The target is an ArsR-family transcriptional regulator from Ligilactobacillus, possibly a single domain of it.

Target sequence: MTKEEKMEQIKLSFENLSQLFEVLSDQNRQHLIYTLFSLPCKSKGGVRVGEITEKTHLSRPAVSHHLKLLKQVGIVGMRKEGTKNFYYLETNTQQWHDLSELSQDIISLIQEINLGEEN

Starting minibinder, 94 residues: SRRRRRRREIYKAAFTSVANLFNAIANGRPPDREALDRLYRIIQELRPEIPPELAERFERLYRRIRSGDPDALALFALLAALILLTLFIRDLSQ

Predicted starting complex, target first:
Amino acid sequence: MTKEEKMEQIKLSFENLSQLFEVLSDQNRQHLIYTLFSLPCKSKGGVRVGEITEKTHLSRPAVSHHLKLLKQVGIVGMRKEGTKNFYYLETNTQQWHDLSELSQDIISLIQEINLGEEN
Amino acid sequence: SRRRRRRREIYKAAFTSVANLFNAIANGRPPDREALDRLYRIIQELRPEIPPELAERFERLYRRIRSGDPDALALFALLAALILLTLFIRDLSQ
């Protein structure tokens, strides 16, 4: 990648992370993520909104709203079983791989800037 | 300048650690302890530039990982990346 292409990719990646940044800046959503880590949900393929709500100080509609936002940014997955929705922490590796690649692109940009300054 | 070059070396070290942690998560592997601890130390050096609420949350995640709760790893790596990226983009704009 050229320097300009790396910078453009970094800016696009920053825009794609904006929702993730918004999610992480809200303490209720952070608490809800910790709640999902604490629940023994992997043996059941997820947990329902009611089970999550019981472990928080939030209303059921607030929990549902936060889960939708977490799903939009890829931290939480959802599967249906009939009319029931089951939420789980996402283990899909593609988004984590993409974030690792972004980090490497930033390192490469820094190295190019440093090399340009040696002259 | 010399100050800007040292700052870029800090970012290079930080993003190397971040990339390592995301790679470990992507492959279902335990995190590299050295990468984890180095990233923590770097963010603590940057603490005056970070909103106090985020710095406190970052510290709590680190303590949970250190006390044997690896489930906090993804949040730790995400929060570290967002803090660093925010500062990095700010510094590039100057």

The site is helical, combining hydrophobic target residues such as F14, F21, W96 and I110 with polar ones such as S100 and N114. The starting binder meets it with helices 1 and 4. Every structure and outcome here comes from a model's prediction rather than an experiment. Residues belong to the binder unless marked as the target's.

## Trial 1

Would the R29E, A81L, L82R variant be preferred over the starting design?

Result: Yes, it is predicted to bind far better, and all three mutations are kept. In helix 4, L81 reaches target F21, where alanine had no stable contact. R82 still lies against target F21 and adds a hydrogen bond to target S25. Loop position 29 stays out of contact. Better coverage of the aromatic ring probably helps, though no mutation is tested alone.

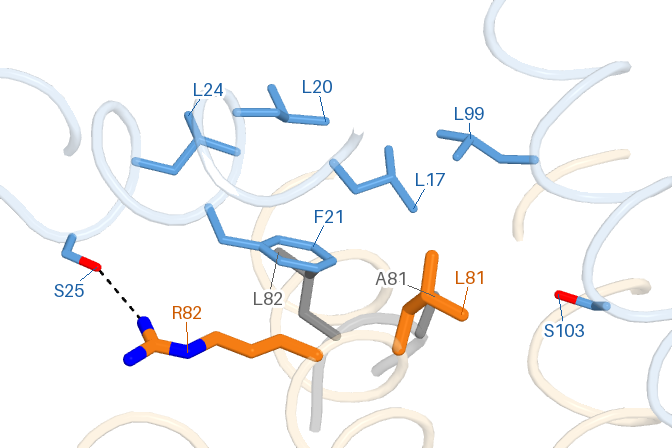
L82R and A81L near target F21 and S25, with old side chains gray, new ones orange and target residues blue. Each close-up shows one of several predicted models, with close polar atoms joined by dashes; the text goes by what most predictions agree on, which may be fewer bonds.

## Trial 2

How does the F22D, N27Y variant compare with the best design so far?

Result: Its predicted affinity falls far short. In helix 1, D22 keeps touching target W96 and S100 but loses target L99, while Y27 gives up a faint contact with target H97. Placing a charge beside hydrophobic side chains is probably costly.

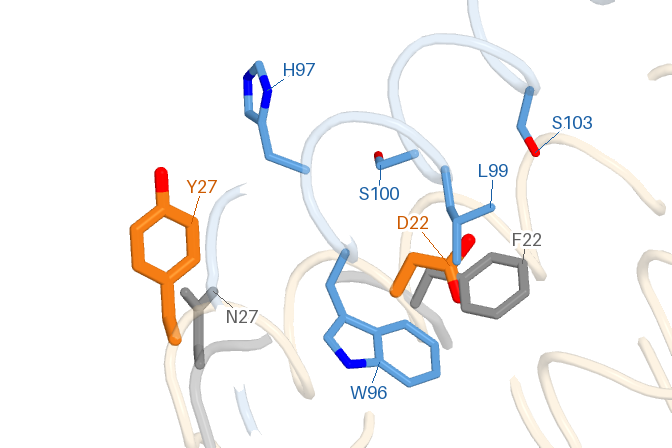
F22D and N27Y near target W96, H97, L99 and S100.

## Trial 3

Would L75F, R82K and I89F be a step backward?

Result: Yes, modelled binding worsens greatly. Along helix 4, position 75 moves from target I33 to target L24 and Q30, and position 89 trades target F14 for target M7 and I10. K82 keeps target F21 but loses the hydrogen bond to target S25, perhaps because lysine has less reach than arginine.

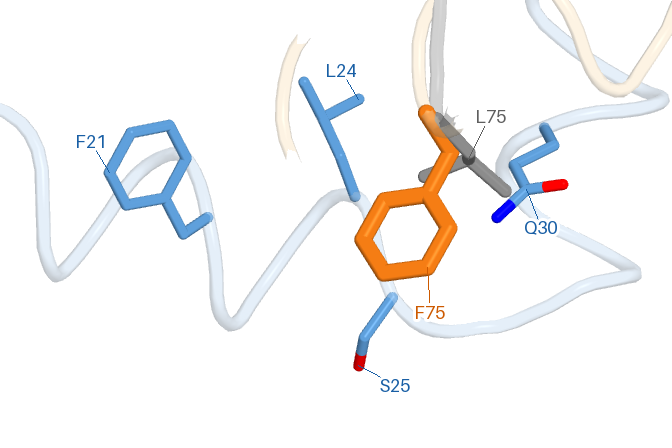
L75F near target L24 and Q30, with the old binder overlaid on the new pose.

## Trial 4

Are Y11F and A26V an upgrade over the best design so far?

Result: No, they are a large predicted downgrade. Either ring at position 11 only grazes target I110. V26 retains target W96 but loses target H97, and elsewhere in helix 1 the A19 backbone loses its hydrogen bond to target S100. These modest changes do not readily explain so large a drop.

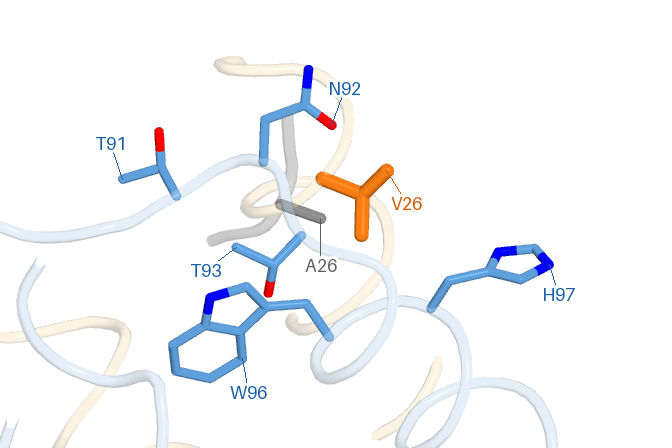
A26V near target T93, W96 and H97.

## Trial 5

Would the F22I, D71L variant be preferred for engaging the target?

Result: Yes, it is expected to bind better, and both mutations carry forward. I22 keeps the phenylalanine's partners, target W96, L99 and S100. In helix 4, position 71 shifts from target F37 to target Q30 and Y34, and leucine plausibly suits this partly aromatic surface better than aspartate. New hydrogen bonds join R57 to target S25 and D69 to target Y34.

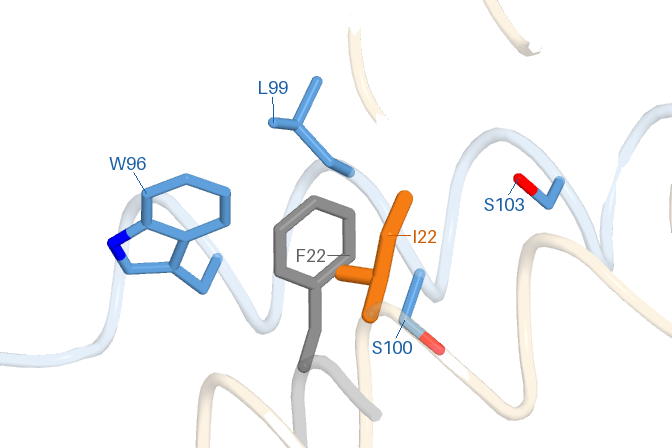
F22I near target W96, L99 and S100.

## Trial 6

How does the L71T, L81Y variant compare with the best design so far?

Result: It falls far short in computed affinity. T71 leaves target Q30 and Y34 for target F37. Y81 gives up target L17, reaches target L102 and forms hydrogen bonds with target L99 and S103, while R57 loses target F21 and S25. The new bonds may not repay the cost of accommodating a larger, more polar side chain.

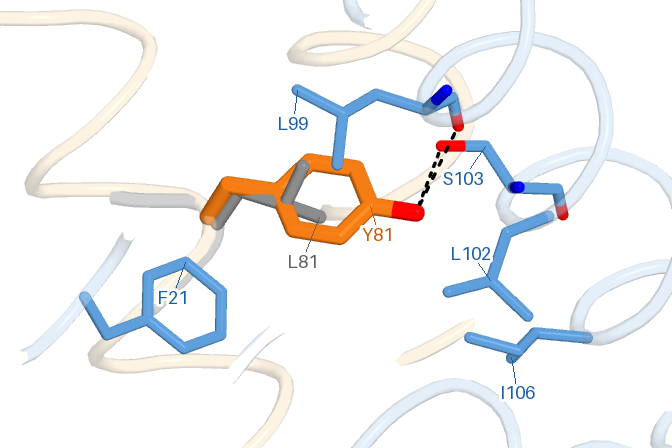
L81Y near target L99, L102 and S103, with the old binder overlaid on the new pose.

## Trial 7

Would E9H, I25Y and L78I set this binder back?

Result: Yes, predicted binding worsens sharply. H9 lacks the glutamate's hydrogen bond to target N114, while Y25 keeps target W96 and adds target T91. In helix 4, I78 holds target F21 and W96 but loses target L17 and L20, suggesting that branching near the backbone fits poorly here.

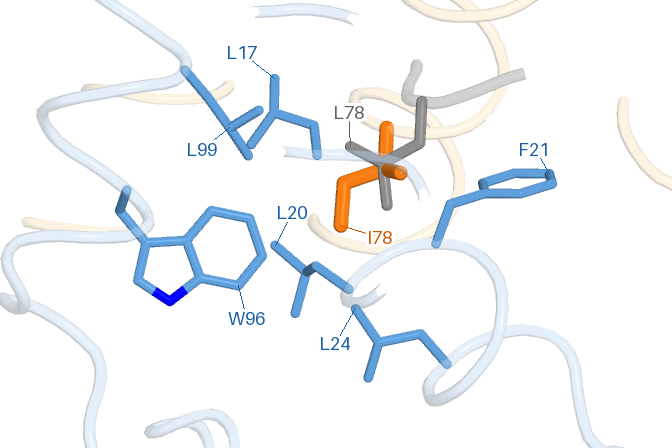
L78I near target L17, L20, F21 and W96.

## Trial 8

Are K12F, N23F and L85A an upgrade for binding?

Result: No, the prediction is a large downgrade. In helix 1, F12 adds target Q111 to its contact with target I107, but F23 cannot make the asparagine's hydrogen bond to target S100. In helix 4, A85 still touches target F14 but no longer reaches target I106. Either loss could contribute.

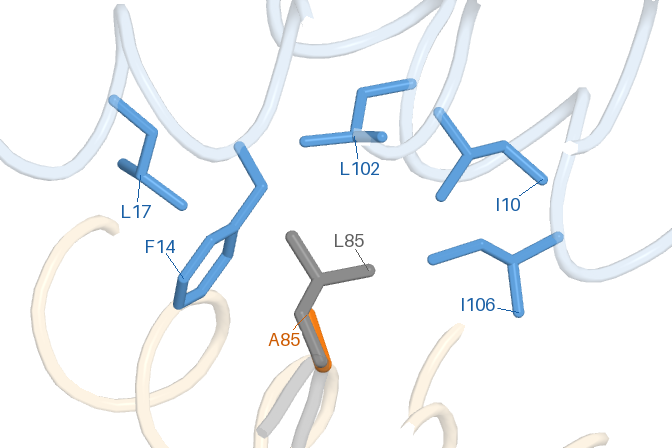
L85A near target F14 and I106.

## Trial 9

Would the I25M, L78V variant be preferred over the best design so far?

Result: No, the best design so far is predicted to bind far better. M25 stays against target W96, but the shorter V78 loses target L20, and A26 loses target H97. This again hints that position 78 benefits from leucine's shape or greater helix preference, though methionine may share the blame.

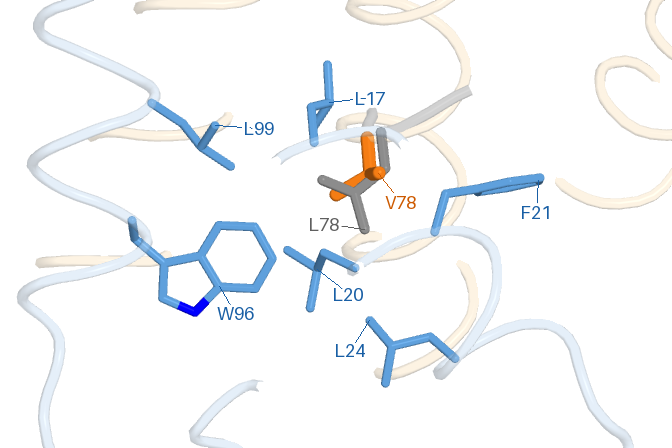
L78V near target L17, L20, F21 and W96.

## Trial 10

How does the T16E, I22F, L75F variant compare in affinity?

Result: It is predicted to outperform the best design so far, and takes its place. E16 firms up a marginal contact with target I107, and the restored F22 keeps the same partners. Position 75 moves from target F21 and L24 to target Q30, I33 and Y34, a plausible setting for a ring. A19 regains its backbone bond to target S100. L75F also appeared in the much poorer trial 3 variant, so the accompanying residues seem to matter.

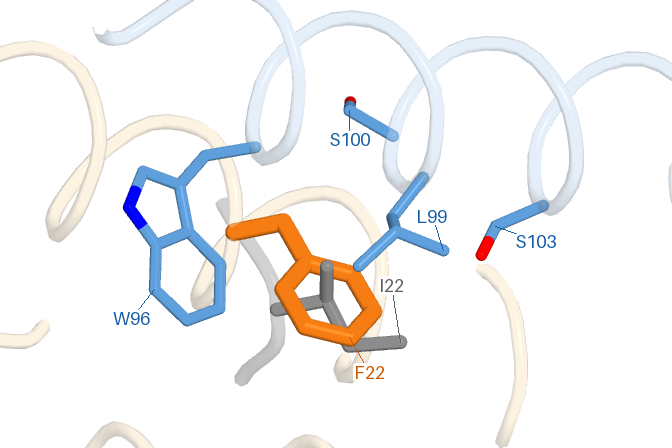
I22F near target W96, L99 and S100.

## Trial 11

Would A26V and A74G be a step backward?

Result: No, predicted binding more or less stands still, and neither is kept. V26 adds target T93 and W96 to its contact with target H97, while G74 in helix 4, lacking a methyl group, nearly loses target W96. The gains and losses may cancel, or may simply be small.

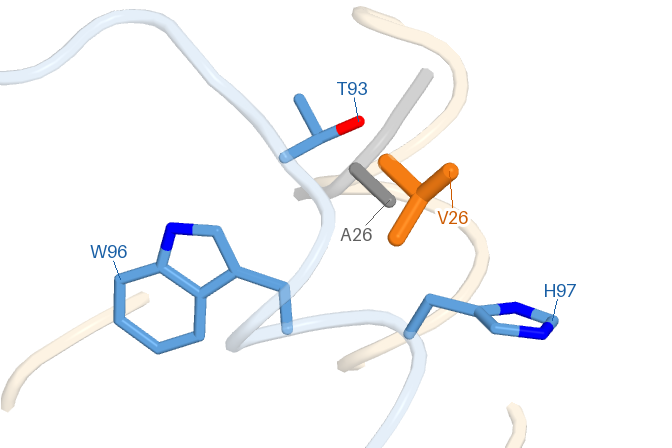
A26V near target T93, W96 and H97.

## Trial 12

Are F22Y, N23Q and A72M an upgrade over the best design so far?

Result: No, they are a steep computed downgrade. Y22 keeps the same neighbours, Q23 preserves the hydrogen bond to target S100, and M72 meets target Y34 more fully. However, D69 loses its bond to that tyrosine and L78 leaves target W96. Burying the Y22 hydroxyl might also be costly, but the contacts single out no cause.

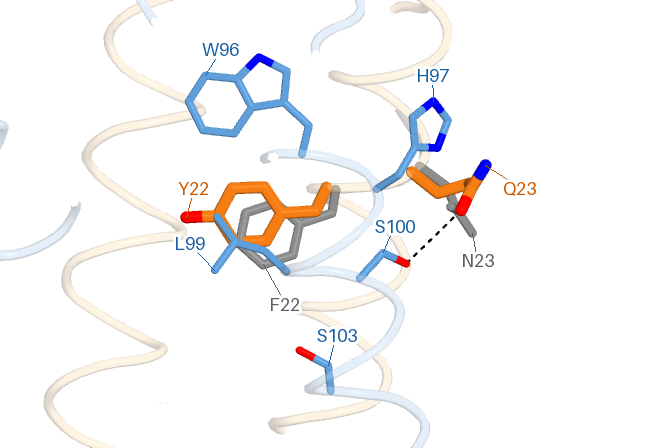
F22Y and N23Q near target W96, L99 and S100.

## Trial 13

Would the F22A, L71S variant be preferred for engaging the target?

Result: No, it is expected to bind far worse. A22 no longer reaches target L99, and S71 loses target I33 and Y34, keeping only target F37. D69 also lets go of target Y34. Shrinking both side chains probably leaves hydrophobic surface poorly covered.

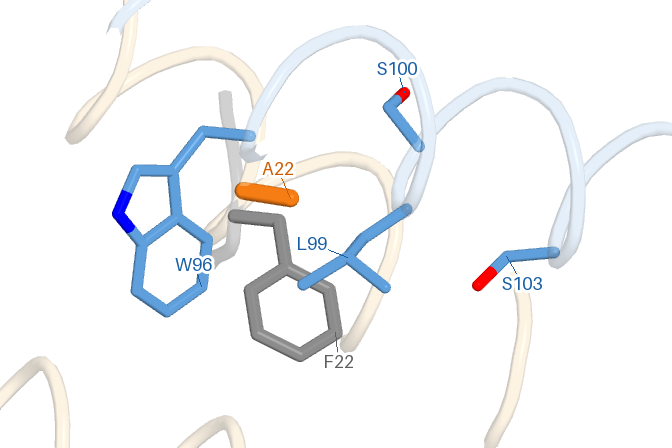
F22A near target W96, L99 and S100.

## Trial 14

How does the R64K, L81A variant compare with the best design so far?

Result: Its modelled affinity falls far short. In helix 3, K64 gives up only a glancing contact with target Y34, whereas A81 loses the leucine's hold on target F21. Together with trial 1, this suggests that L81 matters, though neither trial isolates it.

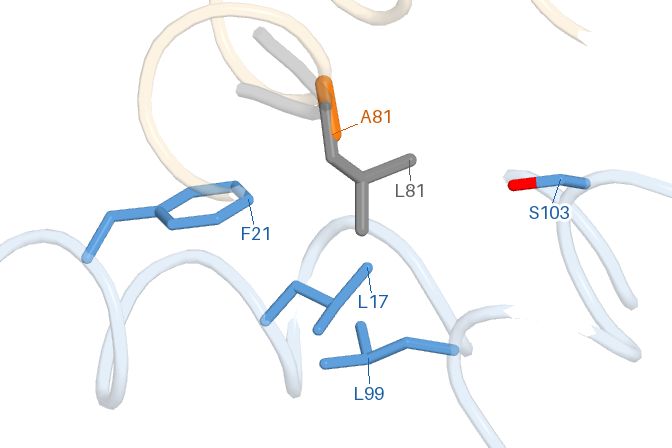
L81A near target L17, F21 and L99.

## Trial 15

Would V18F, F75W and L78V set this binder back?

Result: Yes, computed binding becomes much worse. Position 18 still only brushes target S103. W75 trades target Y34 for target L24 and R29, while V78 adds target L20, F21 and L24. Hydrogen bonds from N23 to target S100 and D69 to target Y34 disappear. The bulkier ring or branched valine may disturb the fit despite the added contacts.

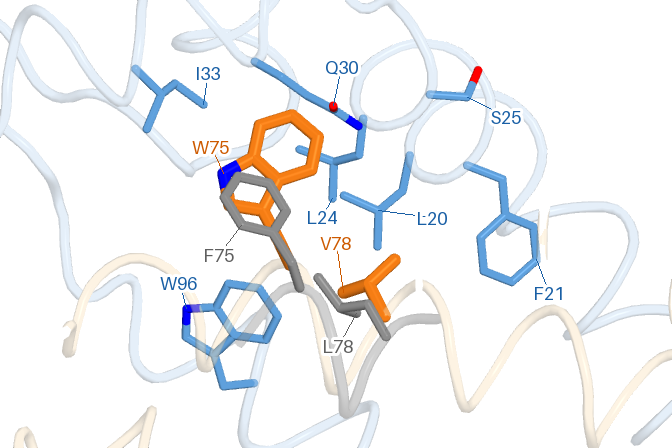
F75W and L78V near target F21, L24, Q30, I33 and W96.

## Trial 16

Are I25L and A74G an upgrade for binding?

Result: No, they are a predicted sideways move and are not kept. L25 rests against target W96 as isoleucine did, while G74 again only skims it. With trial 11, this suggests that the A74 methyl group contributes little.

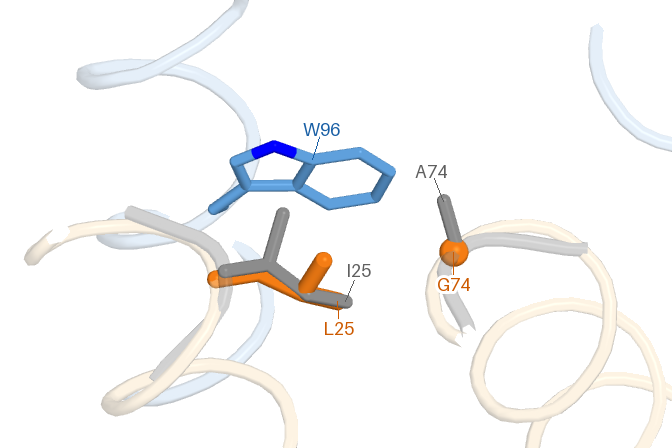
I25L and A74G near target W96.

## Trial 17

Would the A19T, R57Y, D69W variant be preferred over the best design so far?

Result: No, it is predicted to bind far worse. T19 exchanges a backbone hydrogen bond to target S100 for a bond to target S103. In helix 3, Y57 leaves target S25 for target Q30 and Y34. In the loop, W69 meets target F37 and S38 instead of bonding to target Y34. The new rings may crowd this patch, since P70 and L71 also lose contacts.

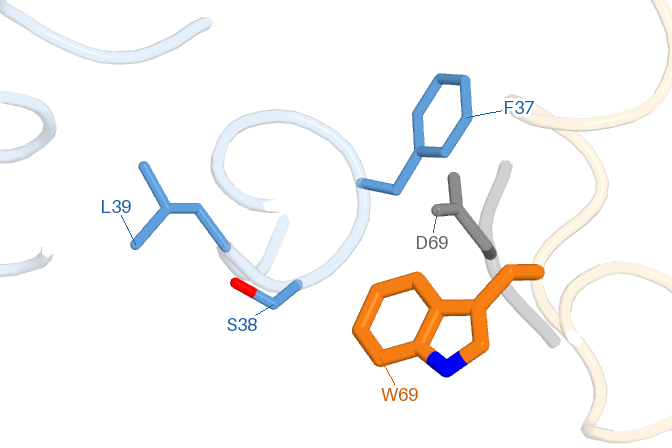
D69W near target F37 and S38, with the old binder overlaid on the new pose.

## The final design

The best design overall comes from trial 10. It carries T16E, R29E, D71L, L75F, A81L and L82R, has a confidently modelled interface, and is predicted to bind far better than the start.

Final sequence: SRRRRRRREIYKAAFESVANLFNAIANGEPPDREALDRLYRIIQELRPEIPPELAERFERLYRRIRSGDPLALAFFALLALRILLTLFIRDLSQ

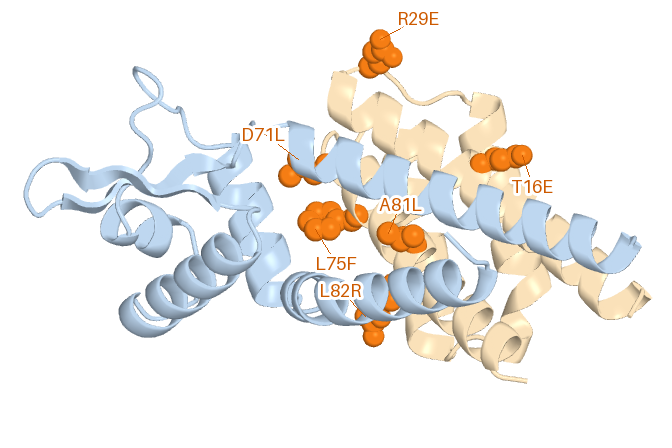
The final complex, with the target pale blue, the binder pale orange and side chains that differ from the start as orange spheres.

## What this target wants

The predictions favor two helices presenting hydrophobic side chains, edged by polar contacts. Because mutations came in groups, preferences at single positions are inferences.

On helix 1, they favor phenylalanine or isoleucine at 22 against target W96 and L99, and isoleucine or leucine at 25. N23 and the A19 backbone supply hydrogen bonds to target S100. R5 and R8, never varied, form salt bridges with target E118 and E117, respectively.

On helix 4, they favor L71 and F75 over target I33 and Y34, with the loop's D69 bonding to that tyrosine. Leucines at 78, 81 and 85 cover target W96, F21 and F14, respectively, and R82 also leans on target F21. F88, I89 and L92 continue the hydrophobic face.

The predictions argue against a charged, tiny or hydroxyl-bearing residue at 22, small polar residues at 71, isoleucine or valine at 78, and alanine or tyrosine at 81. Added bulk or new hydrogen bonds do not reliably improve predicted binding when established contacts are lost in exchange.